Biochemist: The target is phosphohistidine phosphatase from Pleomorphomonas: MPRLFILRHAKSPPAISGQKDFDRPLSERGRAAAPVIGRYMADEGYLPDLVLCSPSARTRETFDGVKPFLPERVAVDYVRELYEASLGAMLKVIVTHAEAAERLLVVGHNPSVHRLATTLPEDGDPAELARLGAKFPTASLAVIEFSRTWSEIEPGDGRLIAFVTPADLGGPAGD

The starting design is a 77-residue minibinder: MRRSSRSSRRREERLERFLERLERWFRIAEELLEKARRSGGRLSPRERRIVRSFRWFDAEDRERYRRLRREEEERRQ

The two are predicted to dock like this:
């Protein structure tokens, strides 16, 4: 059964004068939060066999903090279309890139990753679905399971397995 | 000179099937929006979720749907 792991990049400070948004790095709090999520993923066995990551500095740095806890040989693709993606663009990226993957991690940006995470599951713990619907802070992870292939996924097809924030795990709070 | 690998052709086929399902999904969402307008209408929680998701697609995605719907309607005529 396919599993989708959705990770929003960790905390990033506002751009400074002359800095492009694409190049905004993580804050110190953001750098501290990423390994908290990575450790959680390892402890729960939420281990991707493919990672699709936005190539911006903050999403790459978030993945760099998670990566030490994942299988050494996990395939990683940096996909430009995930930077400031619409929901449709994210679904297209998943369909075109997730060919043989059983467990897919997407590292991206709000609002699109929050929209993806709220659109796909209909089943799950009602309290967790409500909490997820309310907000998706930086460095939050959602885990969704499907009974369909990636190209067959529709809104409401998934079951929410887990939704965690760094704060839930004793780490730094995000936005 | 043109070449198509098996991997590339399979990817294109998967994308094509996805776009067909997306078009059906947009049709469902459009019908639900019409239901809501027509009846002063109650949508179920699932139906509301579908409609909300439709609004989050970008203009390019929506324009593709509108074009395919027009073509389908012309074929029915």
């Amino acid at each position: 059964m396919p599993r989708l792991f959705i990770l929003r990049h960790a905390k990033s400070p506002p751009a400074i004068s002359g800095q492009k948004d694409f190049d905004r790095p993580l804050s110190e709090r953001g750098r501290a939060a990423a390994p908290v999520i990575g450790r959680y993923m390892a402890d729960e066995g939420y281990l991707p066999d493919l990672v699709l990551c936005s190539p911006s500095a903050r999403t790459r740095e978030t993945f760099d903090g998670v990566k030490p806890f994942l299988p050494e040989r996990v395939a990683v693709d940096y996909v430009r279309e995930l930077y400031e993606a619409s929901l449709g663009a994210m679904l297209k990226v998943i369909v075109t890139h997730a060919e043989a993957a059983e467990r897919l991690l997407v590292v991206g940006h709000n609002p699109s990753v929050h929209r993806l995470a709220t659109t796909l599951p209909e089943d799950g713990d009602p309290a967790e679905l409500a909490r997820l619907g309310a907000k998706f802070p930086t460095a939050s992870l959602a885990v969704i399971e499907f009974s369909r292939t990636w190209s067959e996924i529709e809104p409401g097809d998934g079951r929410l397995i887990a939704f965690v924030t760094p704060a839930d795990l004793g780490g730094p709070a995000g936005d | 000179m043109r070449r198509s690998s098996r991997s590339s052709r399979r990817r294109e086929e998967r994308l094509e099937r996805f776009l067909e399902r997306l078009e059906r999904w947009f049709r469902i969402a459009e019908e639900l929006l019409e239901k809501a307008r027509r009846s002063g209408g109650r949508l179920s929680p699932r139906e509301r979720r579908i409609v909300r998701s439709f609004r989050w697609f970008d203009a390019e995605d929506r324009e593709r749907y509108r074009r395919l719907r027009r073509e389908e309607e012309e074929r029915r005529q």

Structural biologist: All the structures and binding outcomes here are computed rather than measured.

Biochemist: In the binder's first helix, R11 packs against target T96 and hydrogen-bonds to its backbone. Is R11M worth synthesizing for tighter binding?

Structural biologist: Likely yes: it is predicted to bind better and becomes the working design. Methionine keeps the packing without the hydrogen bond, so a nonpolar chain seems sufficient here. Elsewhere, binder R24 gains a salt bridge with target E154, and binder S53 meets target T119.

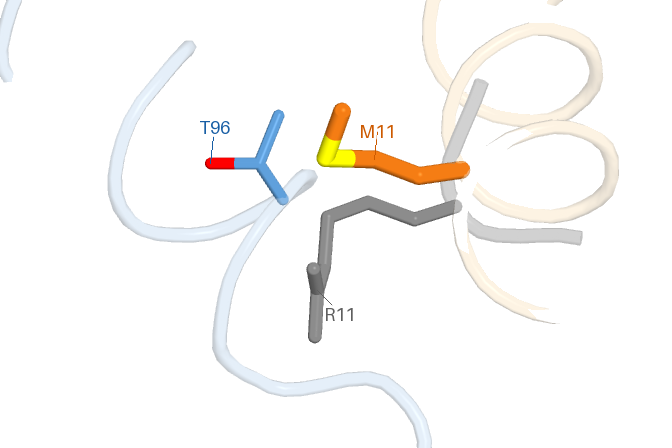
R11M beside target T96, with the old side chain gray, the new one orange and the target's residues blue. Only one of the repeated predictions is pictured each time, with dashes for its possible hydrogen bonds; the description keeps to bonds found in a majority of the models.

Biochemist: L22, in the same helix, has no steady target contact. Does L22Y improve or worsen binding?

Structural biologist: It worsens predicted binding greatly, leaving no reliable binding pose. The contacts don't explain why, though tyrosine may be too bulky here.

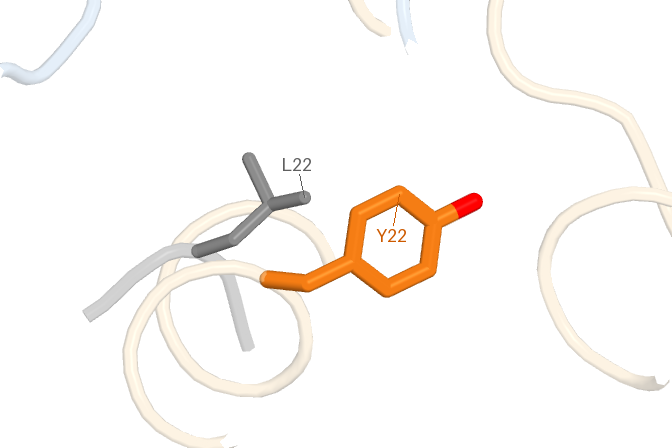
L22Y, with no target residue close enough to draw.

Biochemist: Binder R21 packs on target E152 and E154, bonding to the former's backbone and the latter's charge, though it lies near target R148. S53, in helix 2, rests on target T119. How does R21W+S53V look?

Structural biologist: Poor: predicted binding deteriorates sharply, and the binder cannot be placed with confidence. Tryptophan cannot form arginine's salt bridge and valine lacks serine's hydroxyl, but either could be responsible.

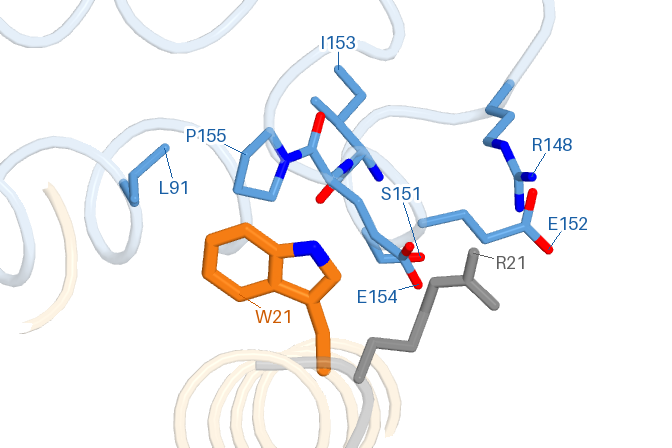
R21W near target R148, E152 and E154.

Biochemist: S7, early in helix 1, makes no lasting contact, while R49 in helix 2 packs and forms a salt bridge with target E122. Is S7R+R49K expected to enhance or reduce affinity?

Structural biologist: Expected to enhance it, so both mutations carry forward. R7 forms a salt bridge with target E99, while binder R14 loses its own. K49 still pairs with E122 and hydrogen-bonds to the backbone of target T118 and P121. Both positive side chains plausibly suit their acidic neighbors, but I can't divide the credit.

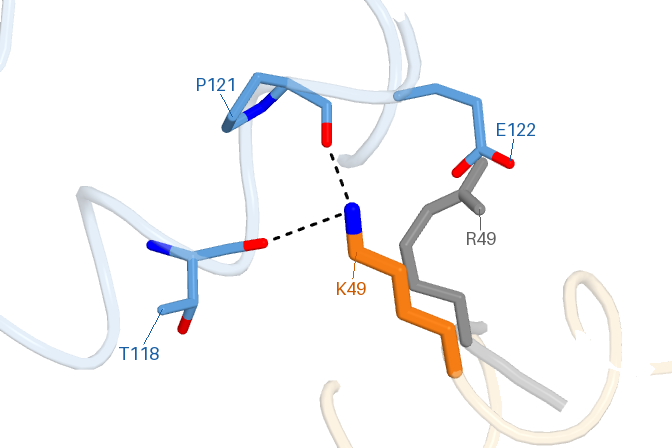
R49K with target T118, P121 and E122.

Biochemist: Binder L22 now packs against target P155, and binder S53 hydrogen-bonds to target T119. Is L22F+S53P worth making?

Structural biologist: No, it probably binds far worse, and no dependable complex emerges. Proline removes the hydroxyl and may distort helix 2, while phenylalanine could crowd position 22.

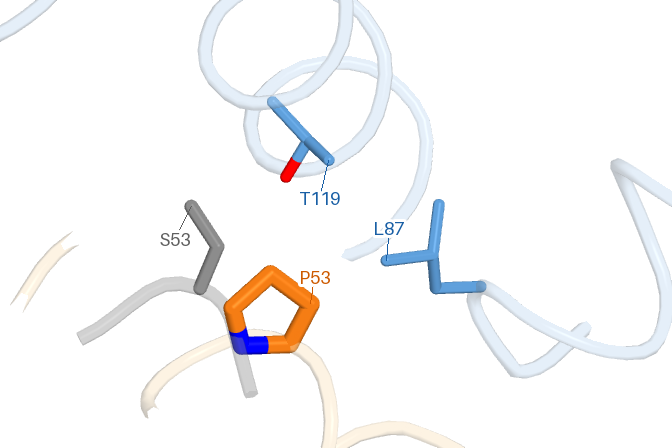
S53P near target L87 and T119.

Biochemist: Binder M11 sits on target T96, and L15 grazes target K92, V95 and T96. Does M11R+L15H help or hurt?

Structural biologist: It hurts badly in the prediction, with the binder's placement left uncertain. The starting design tolerated R11, so I suspect the polar histidine beside V95, although it isn't tested alone.

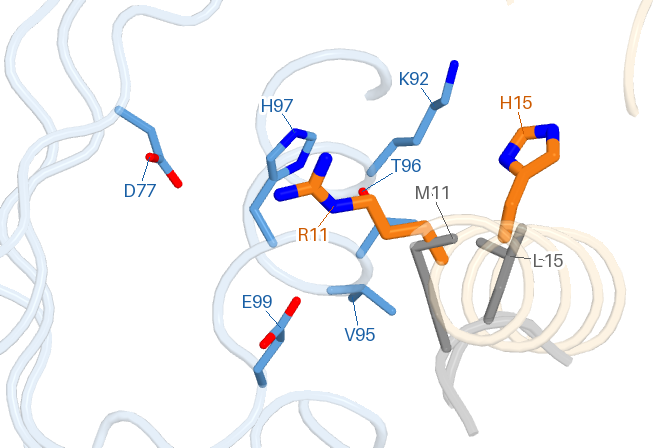
M11R+L15H near target K92, V95 and T96.

Biochemist: W56, in helix 2, lies against target R115 and T118. How does W56M look?

Structural biologist: Promising: predicted binding improves, and it joins the working design. Methionine packs on target R115 and T119, perhaps fitting more easily than a rigid ring while staying nonpolar. The salt bridge to target E99 also passes from binder R7 back to R14.

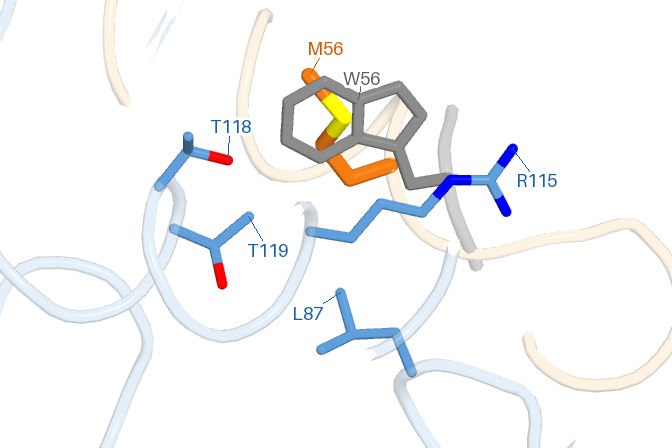
W56M with target R115, T118 and T119.

Biochemist: In helix 1, F18 packs on target L91 and V95, while R24 now has no steady partner. Should F18K+R24N raise or lower affinity?

Structural biologist: It is expected to lower it greatly, with no convincing pose. Putting a charge against that hydrophobic patch is the likelier cause, though R24N could contribute.

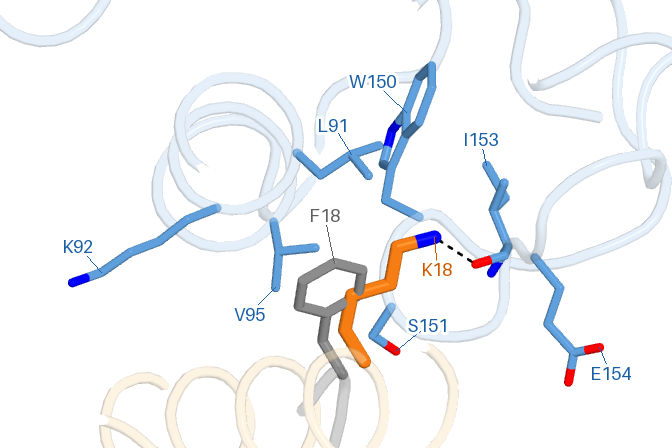
F18K near target L91, K92 and V95.

Biochemist: Binder L22 now only brushes target P155, and R24 remains free. Would L22F+R24Y be worth synthesizing?

Structural biologist: No, predicted binding is far worse, and the model finds no trustworthy arrangement. Another ring at position 22 suggests crowding, but R24Y clouds the comparison.

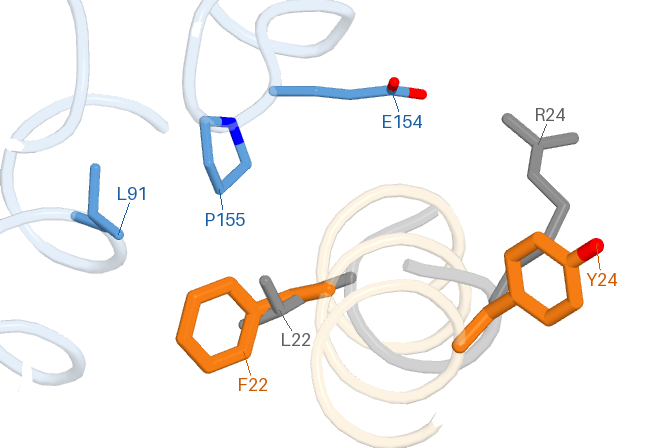
L22F+R24Y near target L91, E154 and P155.

Biochemist: Take binder F18 again, on target L91 and V95, with loop residue D58, which lightly touches target S86 and R115. Does F18L+D58Y improve or worsen binding?

Structural biologist: It worsens it severely in the model, which cannot settle on a complex. Leucine may cover the patch less fully than phenylalanine, or tyrosine may fit the loop poorly.

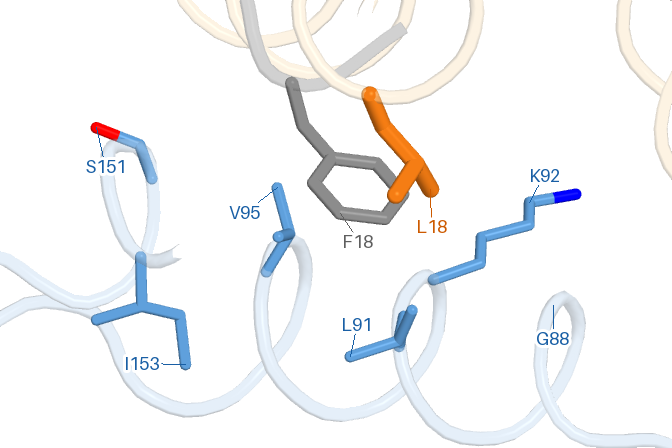
F18L near target L91 and V95.

Biochemist: How does L22Y look in the current working design, where the leucine just reaches target P155?

Structural biologist: Poor again: predicted binding falls steeply, without a credible pose. This mutation stands alone, which supports the inference that position 22 lacks room for an aromatic ring.

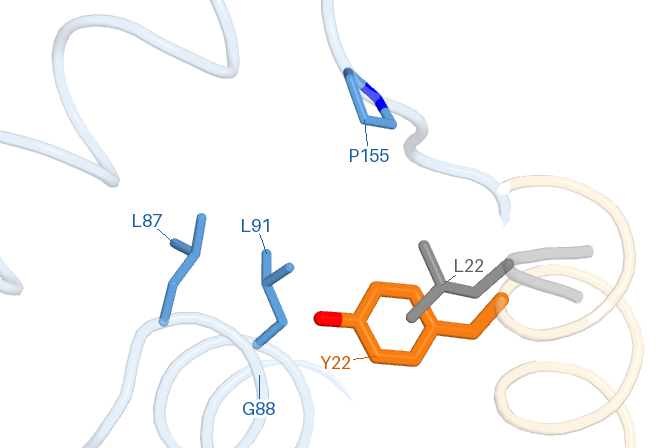
L22Y near target L87, L91 and P155.

Biochemist: Binder R14 hydrogen-bonds to the backbone of target V95 and T96, packs on E99 and S151, and pairs with E99's charge. Is R14K expected to enhance or reduce affinity?

Structural biologist: Expected to do neither, so the working design keeps R14. Lysine retains only the packing on target S151, but binder R7 resumes the salt bridge with target E99, which may compensate.

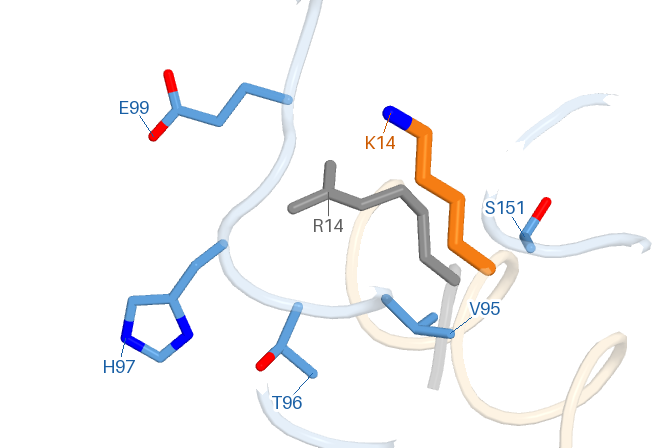
R14K with target V95, T96, E99 and S151.

Biochemist: Binder R14 still holds those contacts, and F57, in the loop after helix 2, packs on target L87, G88, L91 and P155. Is R14Q+F57A worth making?

Structural biologist: No, it probably binds much more weakly, and its position on the target is unresolved. Since R14 tolerates lysine, I suspect the loss of F57's broad hydrophobic contact, but glutamine also removes a charge that lysine keeps.

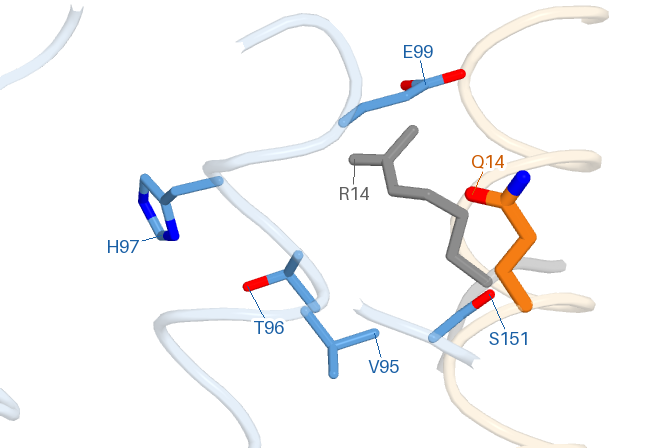
R14Q near target V95, T96, E99 and S151.

Biochemist: Binder R21, still near target R148, hydrogen-bonds to the target's E152 backbone and forms a salt bridge with E154. Does R21Y help or hurt?

Structural biologist: It hurts predicted binding greatly, and no reliable pose remains. Arginine's reach and charge toward these glutamates apparently outweigh any repulsion from R148.

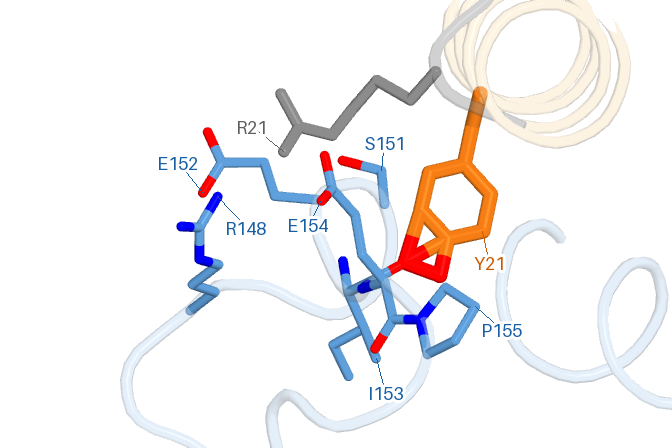
R21Y near target R148, E152 and E154.

Biochemist: D61, in helix 3, hydrogen-bonds to target S86 and the backbone of G88. How does D61A look?

Structural biologist: Poor: modelled binding deteriorates drastically, with no well-defined complex. Alanine's side chain cannot make these bonds, so aspartate probably anchors the binder at the start of that target helix.

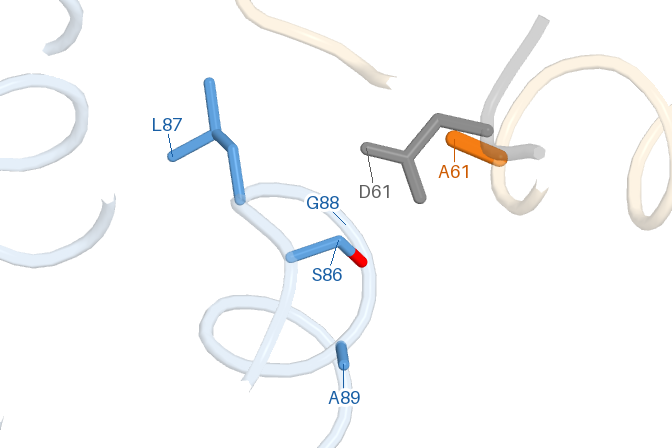
D61A near target S86 and G88.

Biochemist: Neither R64 nor Y65, also in helix 3, now touches the target steadily. Should R64F+Y65F raise or lower affinity?

Structural biologist: It is expected to raise it, and both mutations enter the working design. F64 only skims target K92, and F65 has no steady contact, so their contacts hardly explain the gain. The effect may be indirect, since binder L22 now packs on target P155 and R7 again replaces R14 in the salt bridge with target E99.

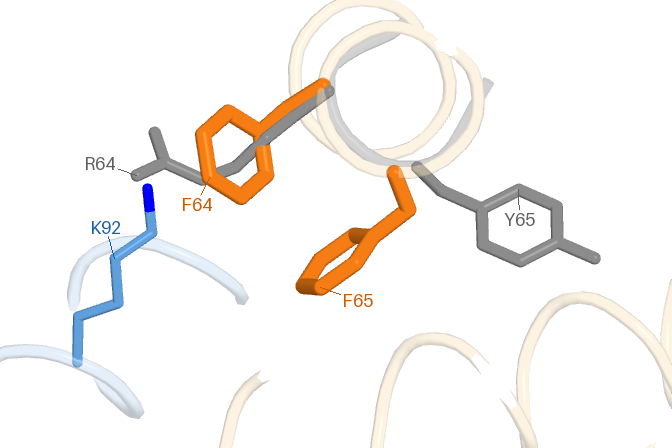
R64F+Y65F with target K92.

Biochemist: Binder M56 packs on target R115, while E72 in helix 3 has no regular partner. Is M56Q+E72A worth synthesizing?

Structural biologist: No, it probably binds far worse. Q56 still packs on R115 and A72 stays out of contact, so the contacts offer little explanation. Glutamine's polarity may be unwelcome here.

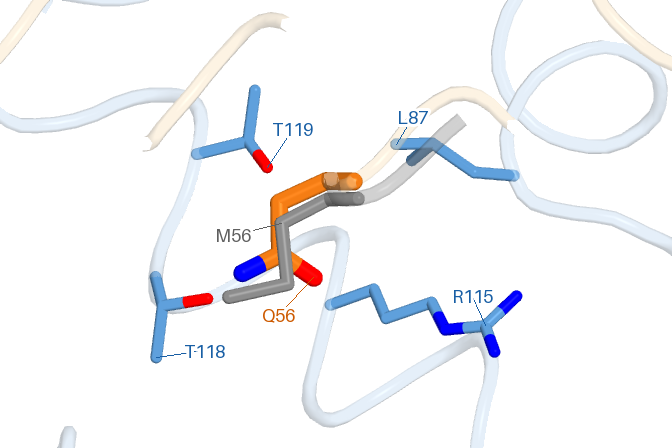
M56Q near target L87, R115, T118 and T119.

Biochemist: Binder K49 rests against target E122, and M56 against target R115. Does K49R+M56Q improve or worsen binding?

Structural biologist: It worsens predicted binding greatly. R49 forms a salt bridge with E122, but Q56 makes only glancing contact with target L87, R115, T118 and T119, and binder F57 shifts from target G88 toward T119. Both glutamine mutants fare badly, which points to position 56, though neither isolates it.

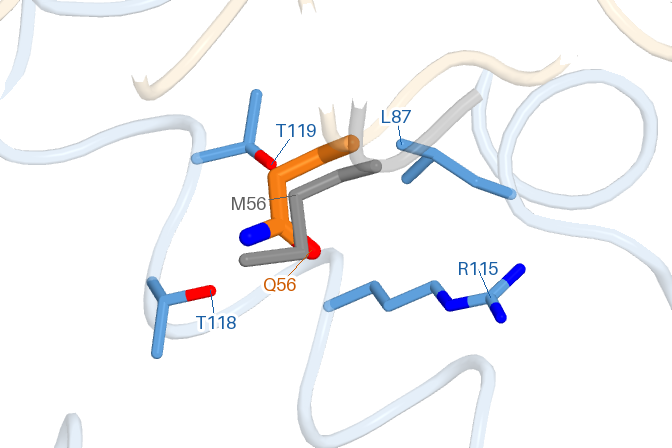
M56Q alongside target L87, R115, T118 and T119.

Biochemist: Which design comes out best overall?

Structural biologist: The one carrying S7R+R11M+R49K+W56M+R64F+Y65F, predicted to bind far better than the start, with a confidently modelled interface: MRRSSRRSRRMEERLERFLERLERWFRIAEELLEKARRSGGRLSPRERKIVRSFRMFDAEDREFFRRLRREEEERRQ

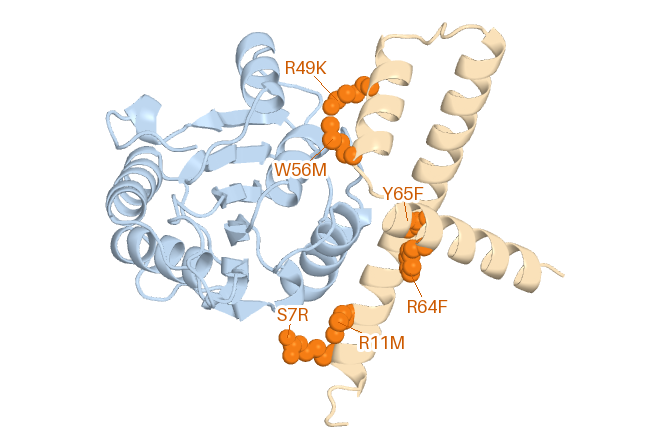
The whole final complex, with the target pale blue, the binder pale orange and side chains that differ from the start as orange spheres.

Biochemist: So what does this target want from a binder?

Structural biologist: The predictions favor a hydrophobic center, with binder F18 on target L91 and V95, and binder F57 on target L87, G88, L91 and P155. Around it, binder L15 covers target K92 and T96, while L22 and W25 meet target P155. Methionine suits binder positions 11 and 56, against target T96 and R115 respectively. Phenylalanines at 64 and 65 are favored as a pair, for unclear reasons.

They also favor positive side chains facing the target's glutamates: binder R7 and R14 near E99, R21 at E152 and E154, and R46 and K49 at E122. Position 14 accepts lysine too. Binder D61 supplies hydrogen bonds to target S86 and G88.

The clearest things to avoid are tyrosine at binder position 21 or 22 and alanine at 61. Paired mutations also caution, less conclusively, against other rings at 21 or 22, replacing F18 or F57, proline at 53, and polar side chains at 15 or 56.